# Nanobody mutations against an Aureimonas DUF465 protein

The target is a DUF465 domain-containing protein from an unclassified Aureimonas, possibly just one of its domains.

Target sequence: MADQEQASLRLQAARLRQEHTDFDAAIDAMERMGCDRLQIQRMKKKKLAVKDRLQDVEDQIIPDISA

Starting nanobody, numbered sequentially along the chain: QVQLVESGGGLVQAGDSLRLSCAASGLISNIKWMGWFRQAPGREREFVASITLGGGKFYGTDSVKGRFAISRDNAKNTMYLQMNSLKPEDTAVYYCAASVSLRGGGKENYWGQGTQVTVSS

All structures and binding effects described here come from computation, and only experiments could confirm them.

## Trp33 to Gln, Thr52 to Lys and Lys57 to Tyr

Mutating Trp33 to Gln in CDR1, with Thr52 to Lys and Lys57 to Tyr in CDR2, is predicted to weaken binding. Neither this variant nor the starting nanobody settles into a reliable position on the target, so contacts cannot explain the loss. The starting sequence remains the working design.

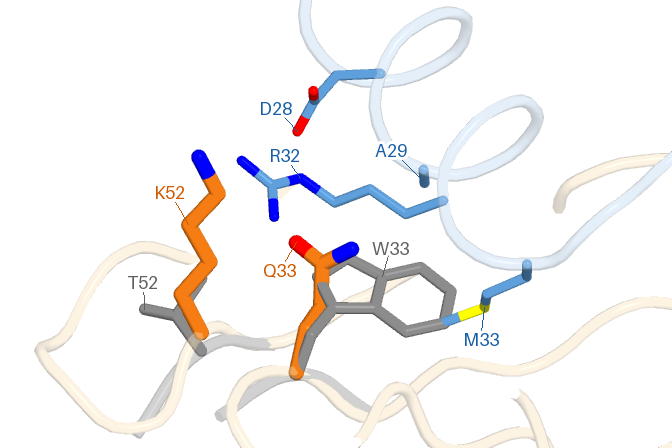
Trp33 to Gln and Thr52 to Lys near target Asp28, Ala29, Arg32 and Met33, with the old binder laid onto the new pose, old side chains in gray, new ones in orange and target residues in blue. Dashes in these pictures mark polar contacts in a single prediction; the discussion ignores those that don't recur across predictions.

## Gly56 to Ser

Changing Gly56 to Ser in CDR2 leaves predicted affinity about the same. The nanobody's placement stays uncertain with the small hydroxyl side chain, and the mutation is dropped.

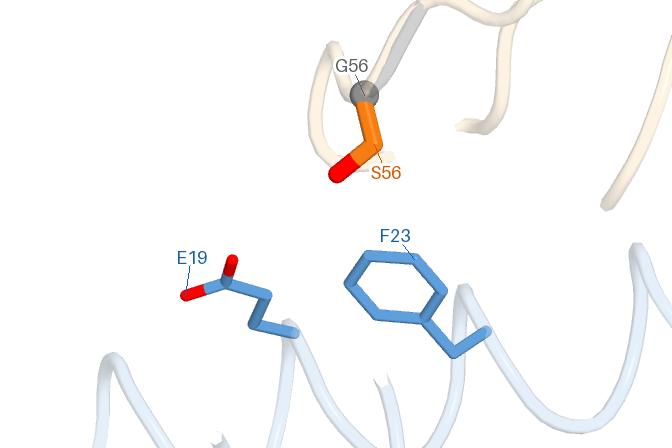
Gly56 to Ser near target Glu19 and Phe23, with the old binder laid onto the new pose.

## Gly56 to Ala

With Gly56 to Ala, predicted affinity again holds level. An added methyl group does not resolve how the nanobody docks, and the working design keeps glycine.

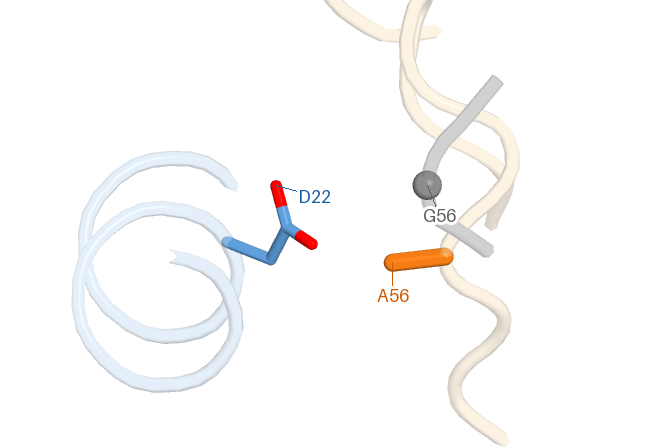
Gly56 to Ala beside target Asp22.

## Trp33 to Glu, Thr52 to Ser and Gly56 to Thr

Combining Trp33 to Glu, Thr52 to Ser and Gly56 to Thr makes little difference to predicted binding. A defined pose does appear, in which the binder's Glu33 lies against target Arg32 and Met33 and forms a salt bridge with the arginine. Ser52 and Thr56 make no lasting contact. A plausible charge pair is evidently not enough here, and the variant is set aside.

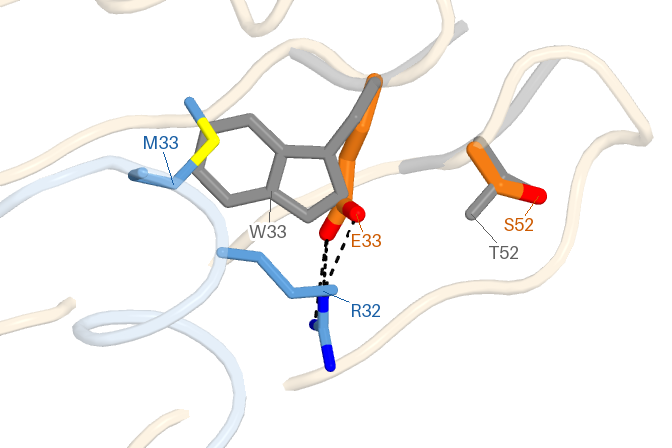
Trp33 to Glu and Thr52 to Ser near target Arg32 and Met33, with the old binder laid onto the new pose.

## Gly56 to Gln

Predicted affinity is essentially unchanged by Gly56 to Gln. The longer side chain reaches target Glu19, but like serine and alanine it brings no clear benefit, so the working design stays as it is.

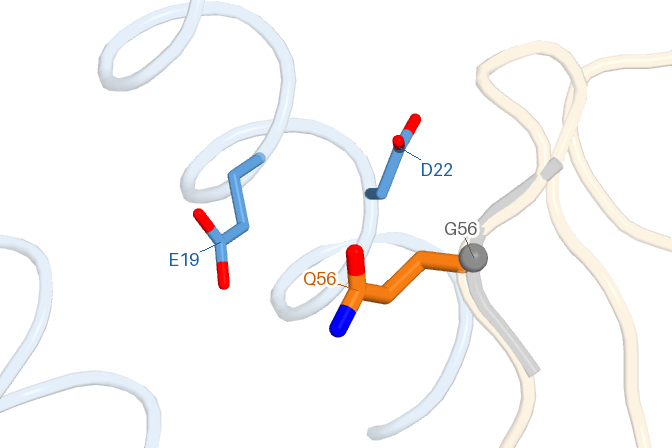
Gly56 to Gln near target Glu19 and Asp22, with the old binder laid onto the new pose.

## Ser99 to Thr

Ser99 to Thr, in CDR3, is predicted to strengthen binding, and this variant becomes the working design. Thr99 has no consistent contact with the target, so the effect may be indirect, perhaps through its branched side chain restricting the loop.

The nanobody now has a defined pose. Its Trp33 rests on target Ala25, Ala26 and Ala29, its Thr52 on Asp22 and its Phe58 on Phe23, while Gly56 only grazes Asp22.

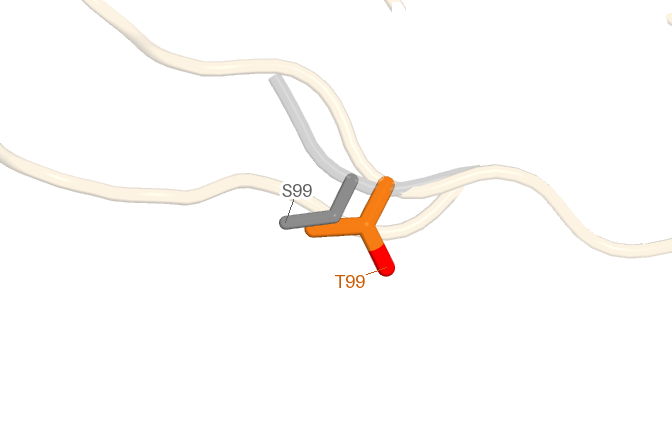
Ser99 to Thr, with no target residue close enough to be drawn.

## Trp33 to Ala, Gly56 to Val and Phe58 to Leu

Predicted affinity falls when Trp33 to Ala, Gly56 to Val and Phe58 to Leu are made together. The pose becomes uncertain, leaving no dependable counterpart to the aromatic contacts with the target's alanines and Phe23. Removing the large ring at binder position 33 could leave that flat patch uncovered, but this variant cannot separate the mutations. None is carried forward.

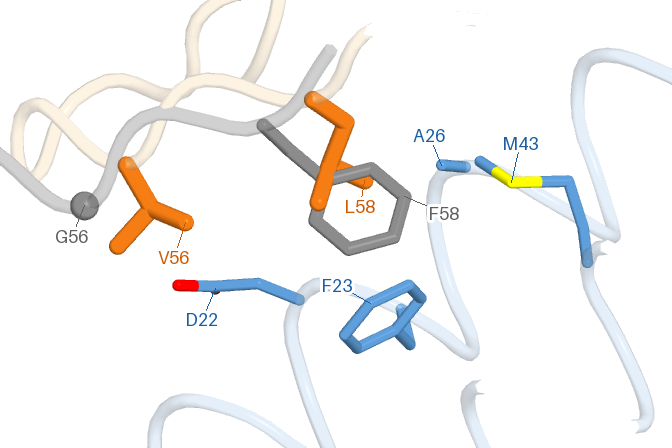
Phe58 to Leu and Gly56 to Val near target Asp22, Phe23, Ala26 and Met43.

## Thr52 to Asn, Gly56 to Ala and Phe58 to Arg

The CDR2 mutations Thr52 to Asn, Gly56 to Ala and Phe58 to Arg are predicted to weaken binding sharply. The pose that brought this loop against target Asp22 and Phe23 no longer holds. A charged arginine may be a poor replacement for a nonpolar ring beside Phe23, although the other mutations could contribute. The working design is unchanged.

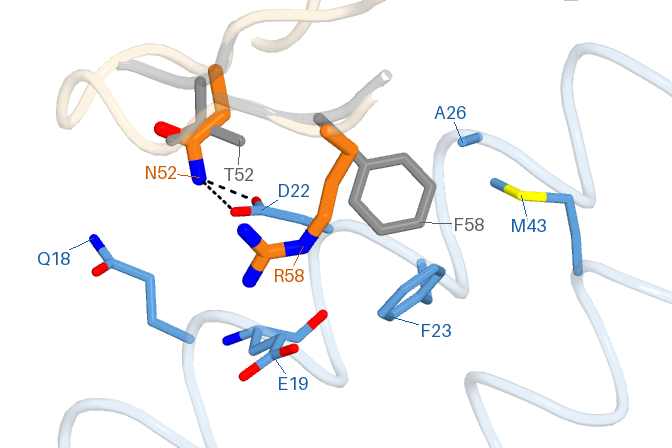
Phe58 to Arg and Thr52 to Asn near target Glu19, Asp22, Phe23 and Ala26.

## Phe58 to Leu

On its own, Phe58 to Leu makes predicted affinity rise markedly, and it enters the working design. Leucine keeps the contact with target Phe23 and also meets Asp22. Elsewhere, the binder's Lys107 gains a salt bridge to target Asp28, while its Thr52 no longer leans on Asp22.

A smaller, more flexible hydrophobic side chain may let the whole nanobody seat better. The result also suggests that the earlier loss in a variant containing Leu58 came from Ala33, Val56 or the combination.

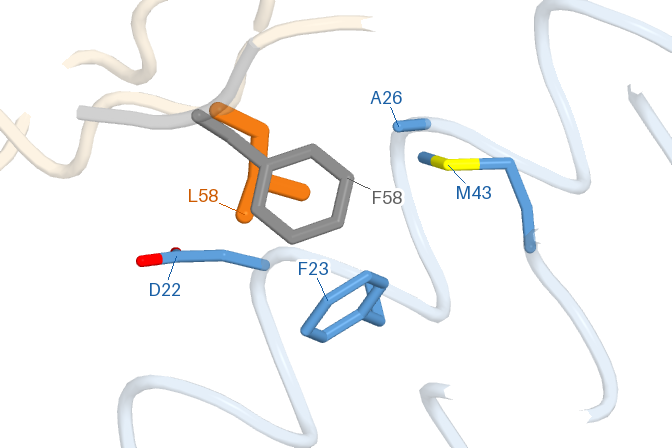
Phe58 to Leu among target Asp22, Phe23, Ala26 and Met43.

## Trp33 to Phe

Replacing Trp33 with Phe has no appreciable effect on predicted affinity. The smaller ring still covers target Ala25, Ala26 and Ala29, but gives up the contact with target Met33 that tryptophan makes in the working design. Meanwhile, framework residues Phe37 and Arg45 reach target Ala29 and Cys35 respectively, and the binder's Thr52 hydrogen-bonds to Asp22. These changes seem to balance, and Trp33 stays.

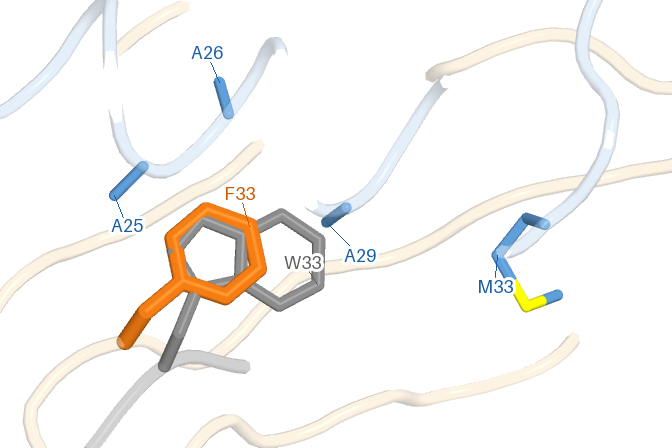
Trp33 to Phe beside target Ala25, Ala26, Ala29 and Met33.

## Leu58 to Tyr

Leu58 to Tyr is predicted to weaken binding greatly. Where leucine sat against target Asp22 and Phe23, tyrosine leaves the nanobody without a trustworthy pose. Since phenylalanine also trails leucine, the site probably disfavors a bulky ring, and burying a hydroxyl may add to the cost. Leu58 is retained.

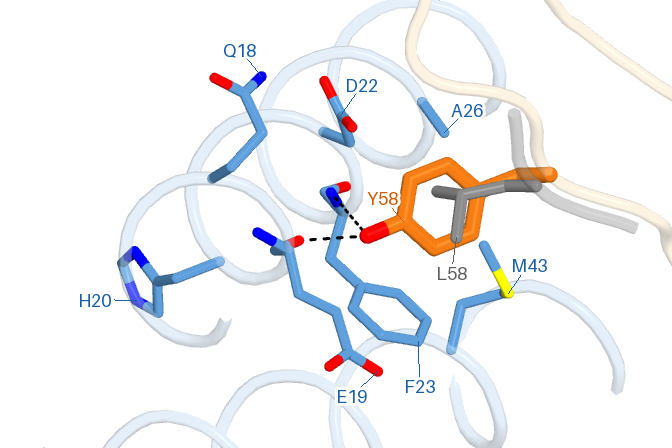
Leu58 to Tyr near target Glu19, Asp22, Phe23, Ala26 and Met43.

## Asn30 to Ser, Trp33 to Phe and Asn109 to Tyr

With Asn30 to Ser and Trp33 to Phe in CDR1, plus Asn109 to Tyr in CDR3, predicted affinity rises. All three pass into the working design.

Binder position 30 makes no stable contact before or after, and Phe33 again covers the target's alanines. Asn109 had hydrogen-bonded to target Arg32 and touched Met33, whereas Tyr109 lies along Asp28 and Arg32 and hydrogen-bonds to Asp28. The binder's Phe37 gains target Ala29 and its Arg45 gains Met33 and Cys35, while its Ala97 leaves Met33.

Phe33 alone was neutral in the predictions, which makes Tyr109 the likeliest contributor, offering both a broad ring and a hydrogen-bond donor. No variant isolates it, however.

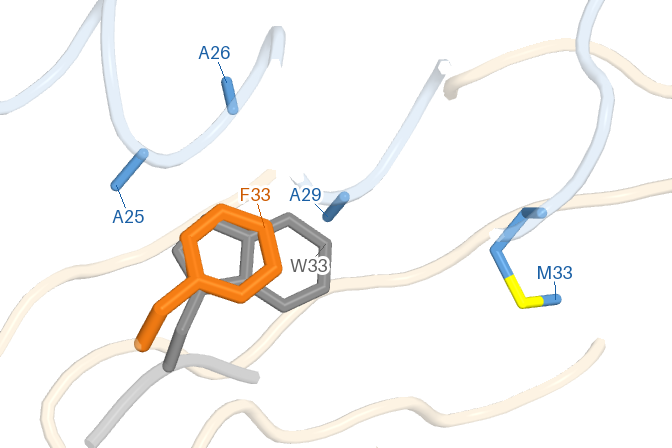
Trp33 to Phe beside target Ala25, Ala26, Ala29 and Met33.

## Ser50 to Arg

Mutating Ser50 to Arg in CDR2 causes a steep fall in predicted affinity. Serine only brushes target Ala26, and with arginine the docking becomes unreliable. That light contact probably marks a tight space with no room for a long, charged side chain. The working design keeps Ser50.

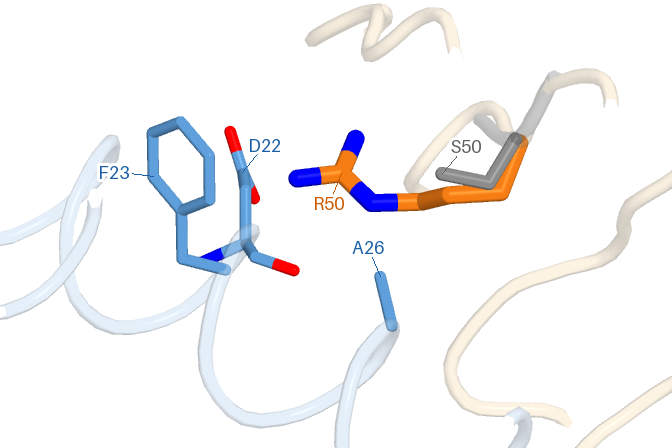
Ser50 to Arg near target Asp22, Phe23 and Ala26, with the variant laid onto the earlier design's pose.

## Leu58 to Phe, Thr99 to Gln and Tyr109 to Asp

Together, Leu58 to Phe, Thr99 to Gln and Tyr109 to Asp are predicted to weaken binding substantially, and they are not kept. Phe58 touches target Asp22 and Phe23 as leucine did. Gln99 hydrogen-bonds to target Asp28, where threonine only skimmed Asp28 and Ala29. Asp109 forms a salt bridge with target Arg32 but loses tyrosine's hold on Asp28.

The binder's Gly60 gains a backbone hydrogen bond to target Gln39, yet framework Arg45 and Phe47 lose Cys35 and Ala26 respectively. The new polar contacts apparently cannot make up for poorer packing. Undoing the favorable Leu58 mutation may also account for part of the loss.

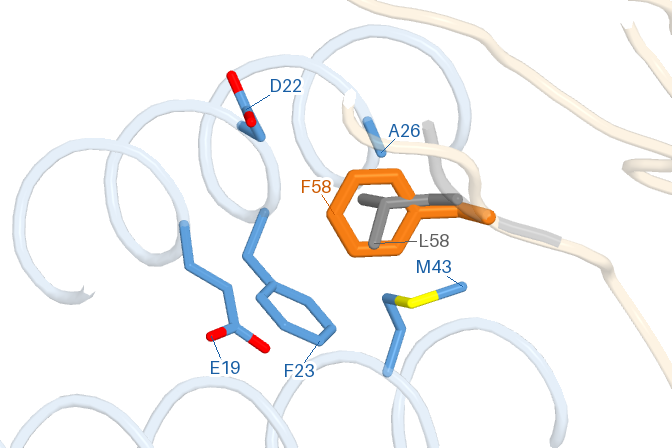
Leu58 to Phe near target Glu19, Asp22, Phe23, Ala26 and Met43.

## Gly56 to Leu, Thr99 to Tyr and Tyr109 to Trp

Predicted affinity falls a long way with Gly56 to Leu, Thr99 to Tyr and Tyr109 to Trp. Leu56 spreads over target Glu19, Asp22 and Phe23, and Tyr99 reaches Ala25. Trp109 covers target Asp28, Ala29 and Arg32 but lacks tyrosine's hydrogen bond to Asp28. The binder's Phe47 again loses target Ala26, so the added bulk may displace the framework. The working design stands.

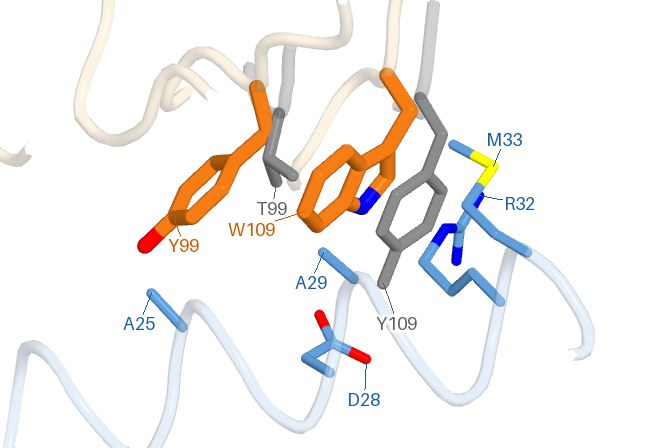
Tyr109 to Trp and Thr99 to Tyr near target Ala25, Asp28, Ala29, Arg32 and Met33.

## Phe33 to Tyr, Gly56 to Met and Lys107 to Arg

Phe33 to Tyr, Gly56 to Met and Lys107 to Arg are jointly predicted to weaken binding by a wide margin. Tyr33 shifts to target Asp22 and Ala25, leaving Ala26 and Ala29, while Met56 extends across Gln18, Glu19 and Asp22. Arg107 touches target Ala25 and forms a salt bridge with Asp24 in place of lysine's with Asp28. The binder's Thr52 also loses its hydrogen bond to Asp22. Any of these shifts could be costly, and the variant is not adopted.

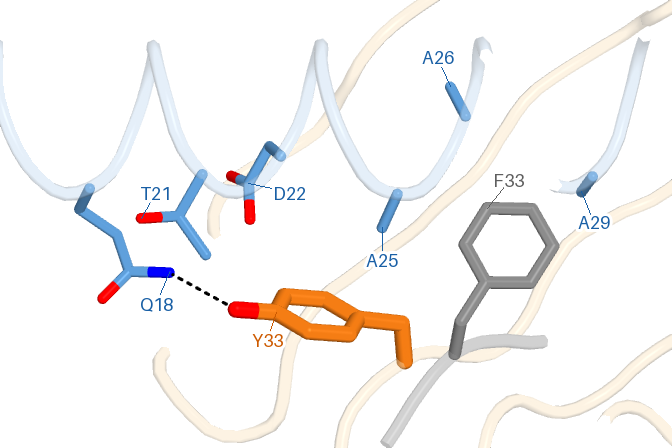
Phe33 to Tyr near target Asp22, Ala25, Ala26 and Ala29.

## The resulting design

The best design overall carries Asn30 to Ser, Trp33 to Phe, Phe58 to Leu, Ser99 to Thr and Asn109 to Tyr. Its predicted affinity is far above that of the starting nanobody, and its interface is modelled with confidence.

Final sequence: QVQLVESGGGLVQAGDSLRLSCAASGLISSIKFMGWFRQAPGREREFVASITLGGGKLYGTDSVKGRFAISRDNAKNTMYLQMNSLKPEDTAVYYCAATVSLRGGGKEYYWGQGTQVTVSS

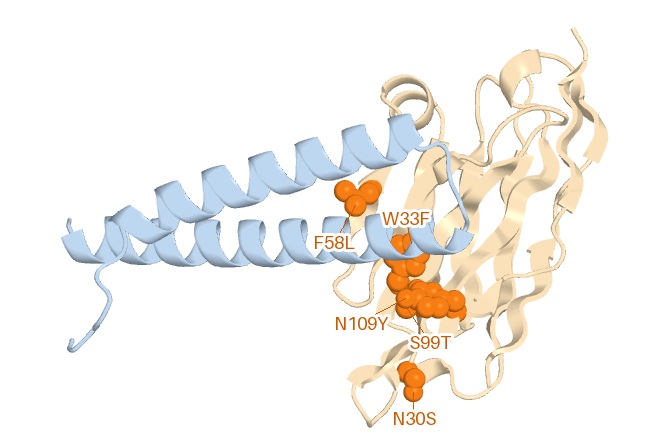
The whole final complex, with the target in pale blue, the binder in pale orange and side chains that differ from the start as orange spheres.

## What the predictions favor on this target

The predictions favor nonpolar cover for the target's helical face. Binder position 33 suits Phe or Trp over Ala25, Ala26 and Ala29, and position 58 does best with leucine against Asp22 and Phe23. Around that patch, the binder's Thr52 hydrogen-bonds to target Asp22, while Lys107 and Tyr109 supply a positive charge and a hydrogen bond to Asp28. Threonine is favored at binder position 99 despite minimal contact.

The framework carries much of the modelled interface, though it was never mutated. Phe37 covers target Ala29, Met30, Met33 and Cys35, and Trp111 also meets Met33. Phe47 lies on target Ala26, Met30 and Met43, with a backbone hydrogen bond to Gln39. Arg45 hydrogen-bonds to the backbone of target Met33 and Asp36. The binder's Glu44 sits close to the like-charged Asp36, a possible weakness that remains untested.

The clearest things to avoid in the binder are arginine at position 50 and an aromatic ring, especially tyrosine, at 58. Enlarging Gly56 brings no predicted gain, and larger residues at 99 appear only in losing combinations. Extra contacts deserve caution whenever they cost the framework its packing or disturb the pairings with target Asp22 and Asp28.